# Antibody recognition of a DUF2141 domain

An arginine on a strand of the target lay among aromatic side chains from both antibody chains, its charge paired with an aspartate. It belonged to a DUF2141 domain-containing protein from Alphaproteobacteria. All structures and binding effects described here came from computation, not from measurement.

Target: MRLTVEVGRLKSETGEVTVTIYPSDPSRFLAPRGKLLRLRVPASAPTTEACFNLPKADIYAVAVYHDANGNHDFDRNAVGLPTEGYGFSNDAPSRFGVPSFDSARISVKSGENTIRVRMRYGR

Starting antibody Fv: VH: QITLKESGPTLVKPTQTLTLTCTFSGFSISTNGMRFSWIRQPPGKALEWLASIDSGDDKSYNPSLKSRLTVTKDTSKNQVVLTMTNMDPVDTATYYCARIQFFAFFYWGQGTLVTVSS VL: DIQMTQSPSSLSTSVGDRVTITCRASQDIGTYLAWYQQKPGKAPKLLIYDADALRSGVASRFSGSGSGTDFTFTISSLQPEDVATYFCQQGRYNPLTFGQGTKLEIK

Folding the sequences together gives this model.
């Protein structure tokens, strides 16, 4: 199964965009070592793209992070969100912390799949 | 710097096959997540999407023209190629190649006018 | 196929005026909408993507709004260099489709 993640609304081309795929297991979502797949791609503005080969048609969630200094580290604020640019599949809400898996869920079907993720900055 | 350039014949006779080539500069068309399209515009008329191909060779075609269209890549030349069979005078248009990002066409070639007449 | 209908088909107005162009999709396309400027003999130029996101390097007098089926493109203060044809494009469903265009002229 192919999944293309289209990341948009980037404010700069510095550093990298980290795109992380999480499997259909809510306990793994945004957890240490919970990821299924990750790509780090050079940042391109206003949009950055990453493509994945997924093992099966299933429910997934996607998180993106703009690592503007390229240090492969992203600081987190008091509610656990990255302090640099970030985004989640389904534009999942993050009003008081990280979104739930259910709010970020996407359905990946056999063949080609494309989703968008809007980058958010600040706070 | 990213550039796209269309090349091919400017005059084609009815029933002939058109082959257009788009040459990309400033990046590799094999780059993960890249998607490319052919779009045409008859003189004074709306743009019409023809076909798309991505870096993983997945293809899509305008259903109204699918039987006449073939899109391919030549990664060694960094090129995308459109073939359109059985040309007719109504196919007279400017043909563009373009790159899709975030569901919009961020980069366009200059276009090439193809005239179909006897 | 998603039909994109623009209004008006042409518009003649004065430098400094506010210009408003609308685009209607025949079914819900969310915010998967782009606006382009095209001058005679030239390729289209993307101005706005994702309904309201201004492309880098595009003048701030251009803006977009809307979601679902109804979208608006605005030039806050018309400049002489804005004489062109403007059109929308939906990106949610294949075949990708374009509006018929709005010719913008100065009186």
């Amino acid at each position: 199964m192919r999944l293309t993640v289209e990341v948009g609304r980037l404010k700069s081309e510095t550093g990298e965009v980290t795109v992380t795929i999480y499997p259909s297991d809510p306990s793994r979502f945004l957890a240490p070592r919970g990821k299924l797949l990750r790509l780090r791609v050079p940042a391109s503005a206003p949009t950055t793209e990453a493509c994945f080969n997924l093992p099966k048609a299933d429910i997934y969630a996607v998180a993106v992070y703009h690592d503007a200094n390229g240090n492969h580290d992203f600081d987190r604020n008091a509610v656990g969100l990255p302090t640099e640019g970030y985004g989640f599949s389904n534009d999942a809400p993050s009003r008081f912390g990280v979104p739930s898996f259910d709010s970020a869920r996407i359905s990946v079907k056999s063949g080609e799949n494309t989703i968008r993720v809007r980058m958010r900055y600040g706070r | 710097q990213i550039t796209l350039k269309e090349s091919g014949p400017t005059l084609v006779k009815p029933t002939q096959t058109l082959t257009l080539t788009c040459t990309f500069s400033g990046f590799s068309i094999s780059t993960n997540g890249m998607r490319f399209s052919w779009i045409r515009q008859p003189p004074g008329k709306a743009l019409e999407w023809l076909a798309s191909i991505d870096s993983g060779d997945d293809k899509s075609y305008n259903p109204s023209l699918k039987s006449r269209l073939t899109v391919t890549k030549d990664t060694s030349k960094n090129q995308v190629v459109l073939t359109m069979t059985n040309m007719d005078p109504v196919d007279t248009a400017t043909y563009y190649c373009a790159r899709i990002q975030f569901f919009a066409f961020f980069y366009w070639g200059q276009g090439t006018l193809v005239t179909v007449s006897s | 196929d998603i039909q994109m209908t623009q209004s008006p088909s042409s518009l003649s107005t004065s430098v400094g005026d506010r210009v408003t162009i609308t685009c209607r999709a025949s079914q819900d396309i969310g915010t998967y909408l782009a606006w382009y400027q095209q001058k005679p003999g030239k390729a289209p130029k993307l101005l706005i993507y994702d309904a309201d996101a201004l492309r880098s390097g595009v003048a701030s007098r251009f803006s977009g709004s809307g979601s679902g089926t109804d979208f608006t493109f605005t030039i806050s203060s018309l400049q002489p260099e804005d004489v062109a044809t403007y059109f929308c494009q939906q990106g949610r469903y294949n075949p990708l489709t374009f509006g018929q265009g709005t010719k913008l002229e100065i009186k």

Numbering is sequential along each chain. Antibody residues are marked heavy or light, and unmarked residues are the target's. The arginine, R116, met heavy F102 and F103 and light T31, Y32 and D50, and formed a basic patch with R9 and R118. Elsewhere, CDR-H2 faced the opposite charges of R2 and E112. Each candidate was made from the incumbent, the best design so far, and compared with it.

1. Heavy D54Y and G56L, both in CDR-H2, were predicted to be highly advantageous. The aspartate had formed a salt bridge with R2 but sat close to the like charge of E112. Tyrosine instead lay against E112 and hydrogen-bonded to T114. The leucine packed against R2 and E112, and a backbone hydrogen bond linked it to E112. Relief of repulsion and added packing probably outweighed the lost salt bridge, although neither edit was tested alone. This candidate became the incumbent.

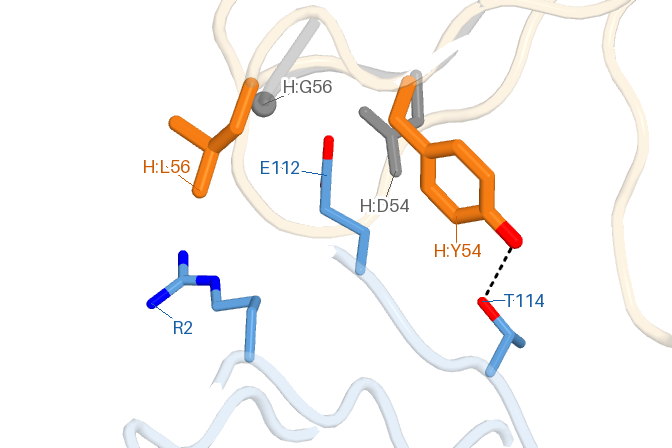
Heavy D54Y and G56L with R2, E112 and T114, the old binder laid onto the new pose, with old side chains gray, new ones orange and target residues blue. Here and below, any dashes link polar atoms that lie close in one sampled model; some don't hold up in repeat predictions, and the text doesn't count them.

2. With heavy Y54K and, in CDR-H3, heavy F103W, the candidate ranked far worse. Lysine made a salt bridge with E112 and a hydrogen bond to T4, but the bond to T114 disappeared, as did the hold of heavy L56 on E112. Tryptophan kept T114 and R116 while exchanging I115 for E6. A new charge pair apparently could not compensate for the disturbed fit.

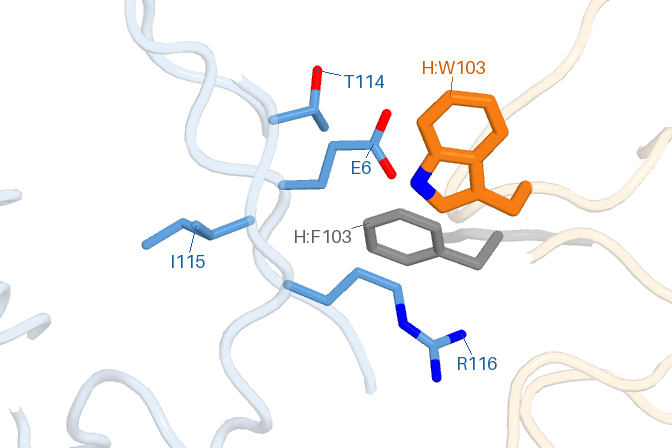
Heavy F103W beside E6, T114, I115 and R116.

3. Predicted affinity increased with heavy L56G and I100M. The restored glycine gave up the leucine's packing but kept the backbone hydrogen bond to E112. In CDR-H3, methionine only grazed E6, as isoleucine had. These contacts did not explain the gain, though the result suggested that the leucine side chain was dispensable. Both edits passed into the new incumbent, alongside heavy Y54.

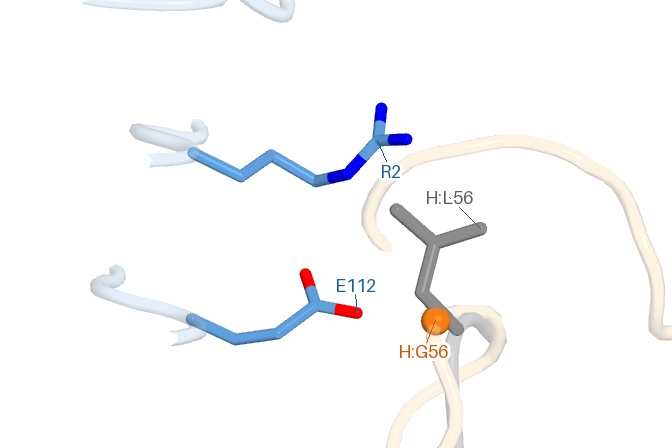
Heavy L56G near R2 and E112.

4. Heavy S55G with light T31N was predicted to be severely damaging. No reliable complex was obtained. In the incumbent, the serine had scarcely reached E112, whereas the CDR-L1 threonine hydrogen-bonded to R116. Asparagine may have misplaced that bond, or glycine may have loosened CDR-H2.

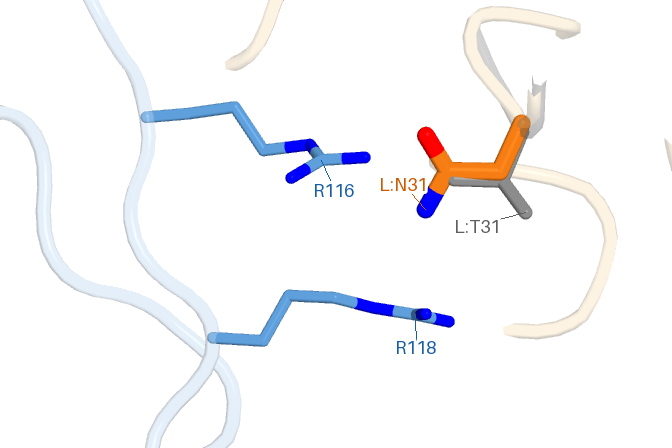
Light T31N laid onto the incumbent's pose, with R116 and R118.

5. The candidate bearing heavy F102N and light D50W was far inferior by the score, and its placement on the target was uncertain. The phenylalanine had rested on E6, V7, G8, T47 and R116, and the CDR-L2 aspartate had formed salt bridges with R9, R116 and R118. A small amide presumably could not replace the ring's broad surface, nor a bulky, neutral indole the negative charge.

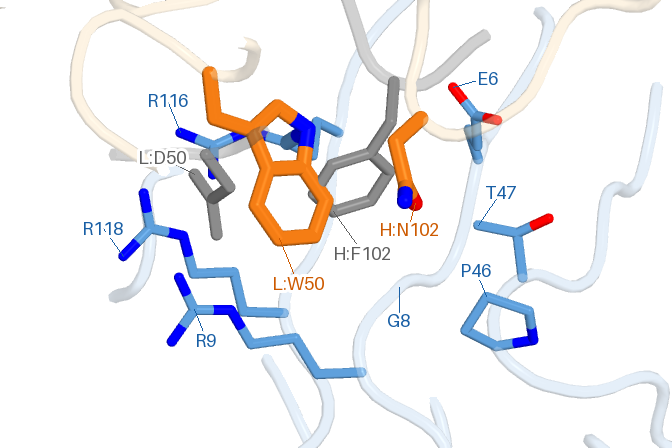
Heavy F102N and light D50W among E6, G8, R9, T47, R116 and R118.

6. Heavy Y54S and light T31I sharply decreased predicted affinity. Without a dependable model, only the former contacts offered clues. Serine was probably too short to reproduce the tyrosine's contacts with E112 and T114, and isoleucine, although branched like threonine, had no hydroxyl to offer R116.

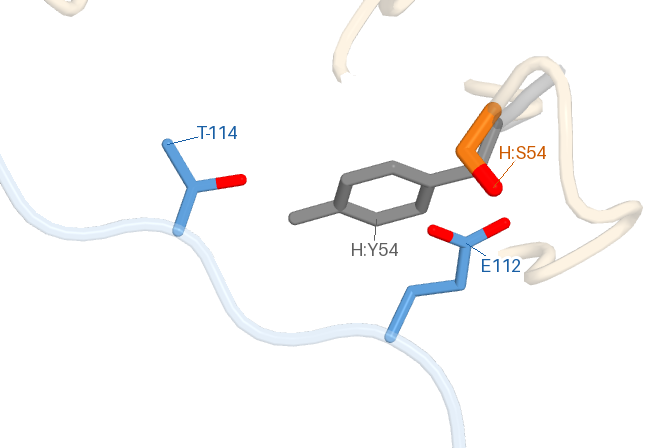
Heavy Y54S superposed on the incumbent's pose, beside E112 and T114.

7. Combining heavy Y54R with light Y32H gave a candidate predicted to bind worse. Arginine preserved both the packing on E112 and the hydrogen bond to T114, as suited a long side chain with a polar tip. The smaller histidine in CDR-L1, however, barely reached R116, against which tyrosine had packed. That lost cover was a plausible cause, but a cost from the new arginine could not be excluded.

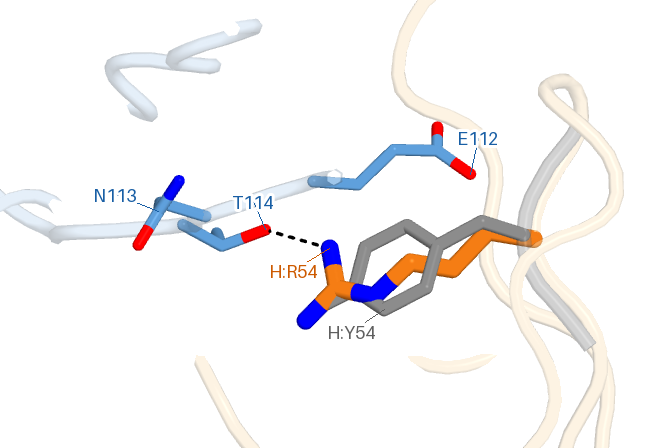
Heavy Y54R with E112, N113 and T114.

8. Heavy F103L together with light D52G ranked far below the incumbent. The antibody could not be positioned with confidence. The phenylalanine had lain across T114, I115 and R116, a stretch of strand that a flat ring may cover better than leucine. Glycine, meanwhile, removed the CDR-L2 carboxylate that had paired with R9.

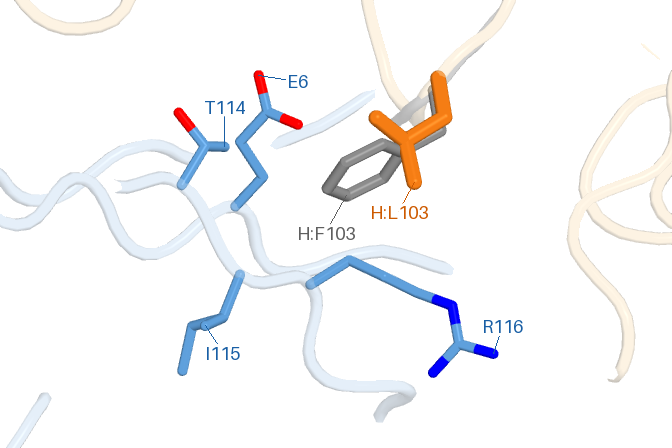
Heavy F103L set into the incumbent's pose, with E6, T114, I115 and R116.

9. A large decrease in predicted affinity followed heavy S55H and D58E. Histidine gained a hydrogen bond to R2. Glutamate, like the aspartate, packed against E112 and bonded to its backbone, but it also brought the negative charges close together. The bonds from heavy Y54 to T114 and heavy G56 to E112 were lost, suggesting that repulsion or added bulk had unsettled CDR-H2.

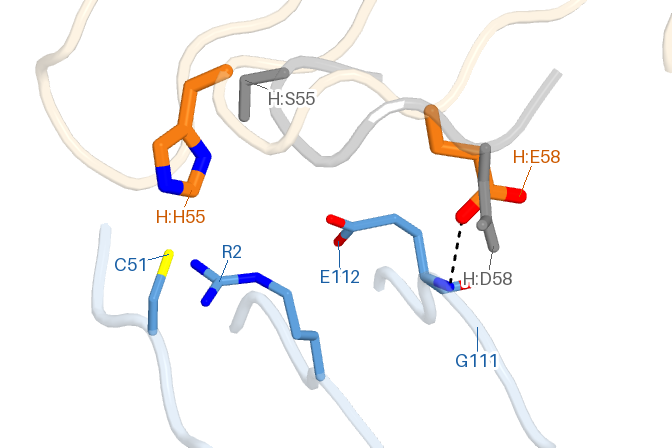
Heavy S55H and D58E near R2, C51, G111 and E112.

10. Heavy Q101L and F102N, neighbours in CDR-H3, were predicted to be damaging. Leucine forfeited the glutamine's hydrogen bonds to T47 and E49 and merely brushed the surface. Asparagine retained the backbone bond to E6, but of the ring's packing partners only T47 remained. New contacts, including a salt bridge from heavy R99 to E49, apparently fell short of repaying these losses.

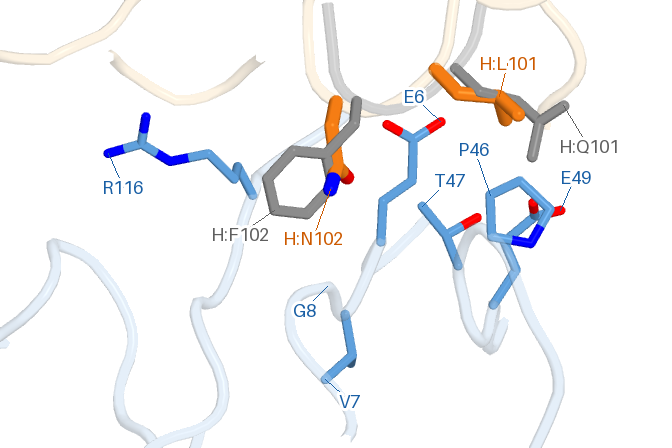
Heavy Q101L and F102N with E6, V7, G8, T47, E49 and R116.

11. Light Y49I and D50I yielded a candidate predicted to bind far worse. No trustworthy arrangement of the complex emerged. The framework tyrosine had made only glancing contact with P46, whereas the aspartate had engaged the whole basic patch. Placing a hydrocarbon among those arginines seemed the likelier fault, although the tyrosine might also have supported nearby loops.

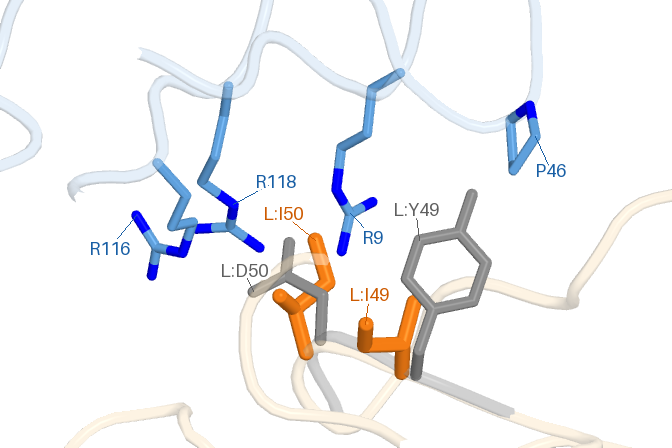
Light Y49I and D50I overlaid on the incumbent's pose, with R9, P46, R116 and R118.

12. The pairing of heavy Y54H and light D52E was greatly inferior by the score. Glutamate kept the salt bridge with R9, though light D50 lost its backbone bond to that residue. Histidine bonded to T4 in place of the tyrosine's contacts. Heavy G56 switched from E112 to R2, heavy D58 lost its bond to E112, and heavy R35 engaged E112 and T114. This rearrangement may have been the main cost.

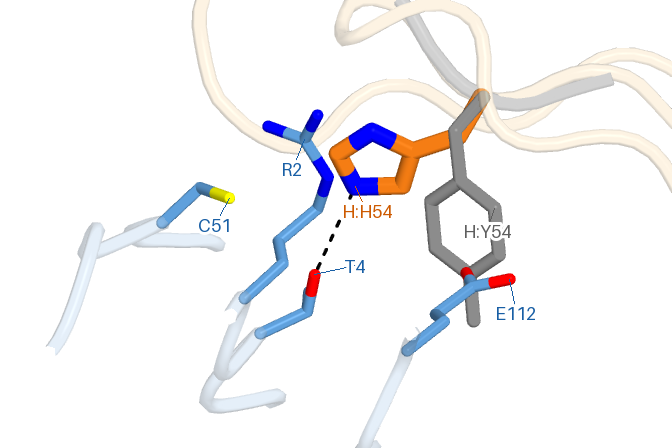
Heavy Y54H with R2, T4, C51 and E112, the old binder laid onto the new pose.

13. Predicted affinity fell steeply with heavy Y54N and light Y32E. The binding geometry was left unresolved. Each edit removed a ring that had lain against a charged side chain, E112 and R116 respectively. Asparagine probably lacked the necessary reach, and any attraction between glutamate and R116 did not rescue the pair.

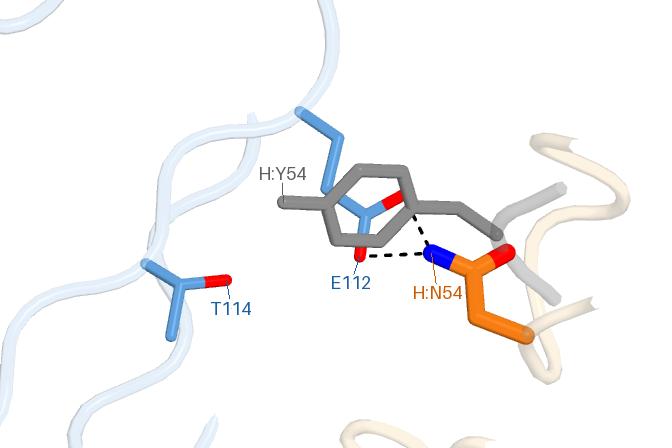
Heavy Y54N beside E112 and T114.

14. Heavy D58N with light A53I ranked far worse, and gave no credible pose. The aspartate had hydrogen-bonded to the backbone of E112, a role that a neutral amide might fill less well. The alanine had sat at the fringe of R9, where isoleucine might crowd the salt bridges of CDR-L2. Both explanations remained conjecture.

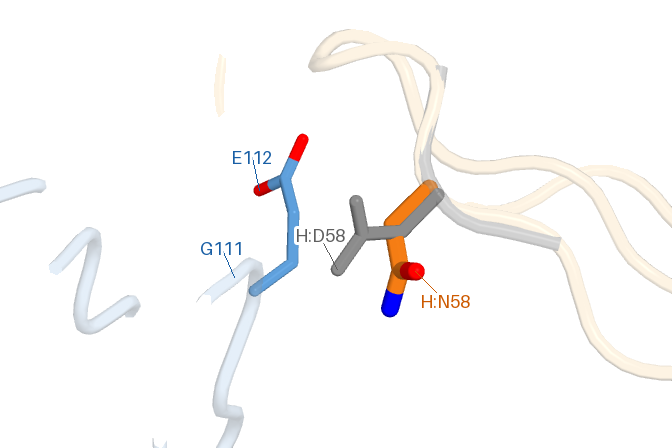
Heavy D58N placed on the incumbent's pose, near G111 and E112.

The best design was therefore candidate 3, which differed from the start by heavy D54Y and I100M. It ranked far better than the start, and its interface was predicted with moderate confidence.

Final antibody Fv: VH: QITLKESGPTLVKPTQTLTLTCTFSGFSISTNGMRFSWIRQPPGKALEWLASIYSGDDKSYNPSLKSRLTVTKDTSKNQVVLTMTNMDPVDTATYYCARMQFFAFFYWGQGTLVTVSS VL: DIQMTQSPSSLSTSVGDRVTITCRASQDIGTYLAWYQQKPGKAPKLLIYDADALRSGVASRFSGSGSGTDFTFTISSLQPEDVATYFCQQGRYNPLTFGQGTKLEIK

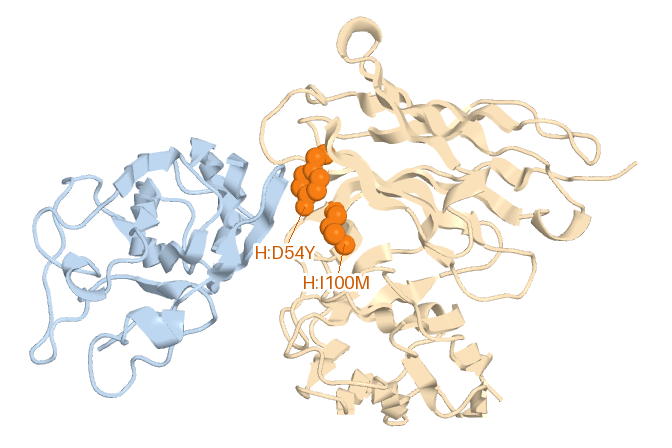
The whole final complex, target pale blue and antibody pale orange, with the side chains from heavy D54Y and I100M as orange spheres.

Because edits came in pairs, the preferences of single positions remained inferences. Around R116, the predictions favored aromatic cover from heavy F102, heavy F103 and light Y32, with a hydroxyl from light T31. They favored carboxylates at light D50 and D52 against the basic patch, and an amide at heavy Q101 for T47 and E49. Opposite E112 and T114, they preferred heavy Y54, an uncharged ring with a hydrogen-bonding tip, supported by the compact heavy S55, G56 and D58. Heavy M100 belonged to the best combination without an evident role in contact. The changes to avoid were shrinking the aromatic residues, removing negative charge from CDR-L2, bringing a carboxylate too near that of E112, and trading an established network of contacts for an isolated new bond.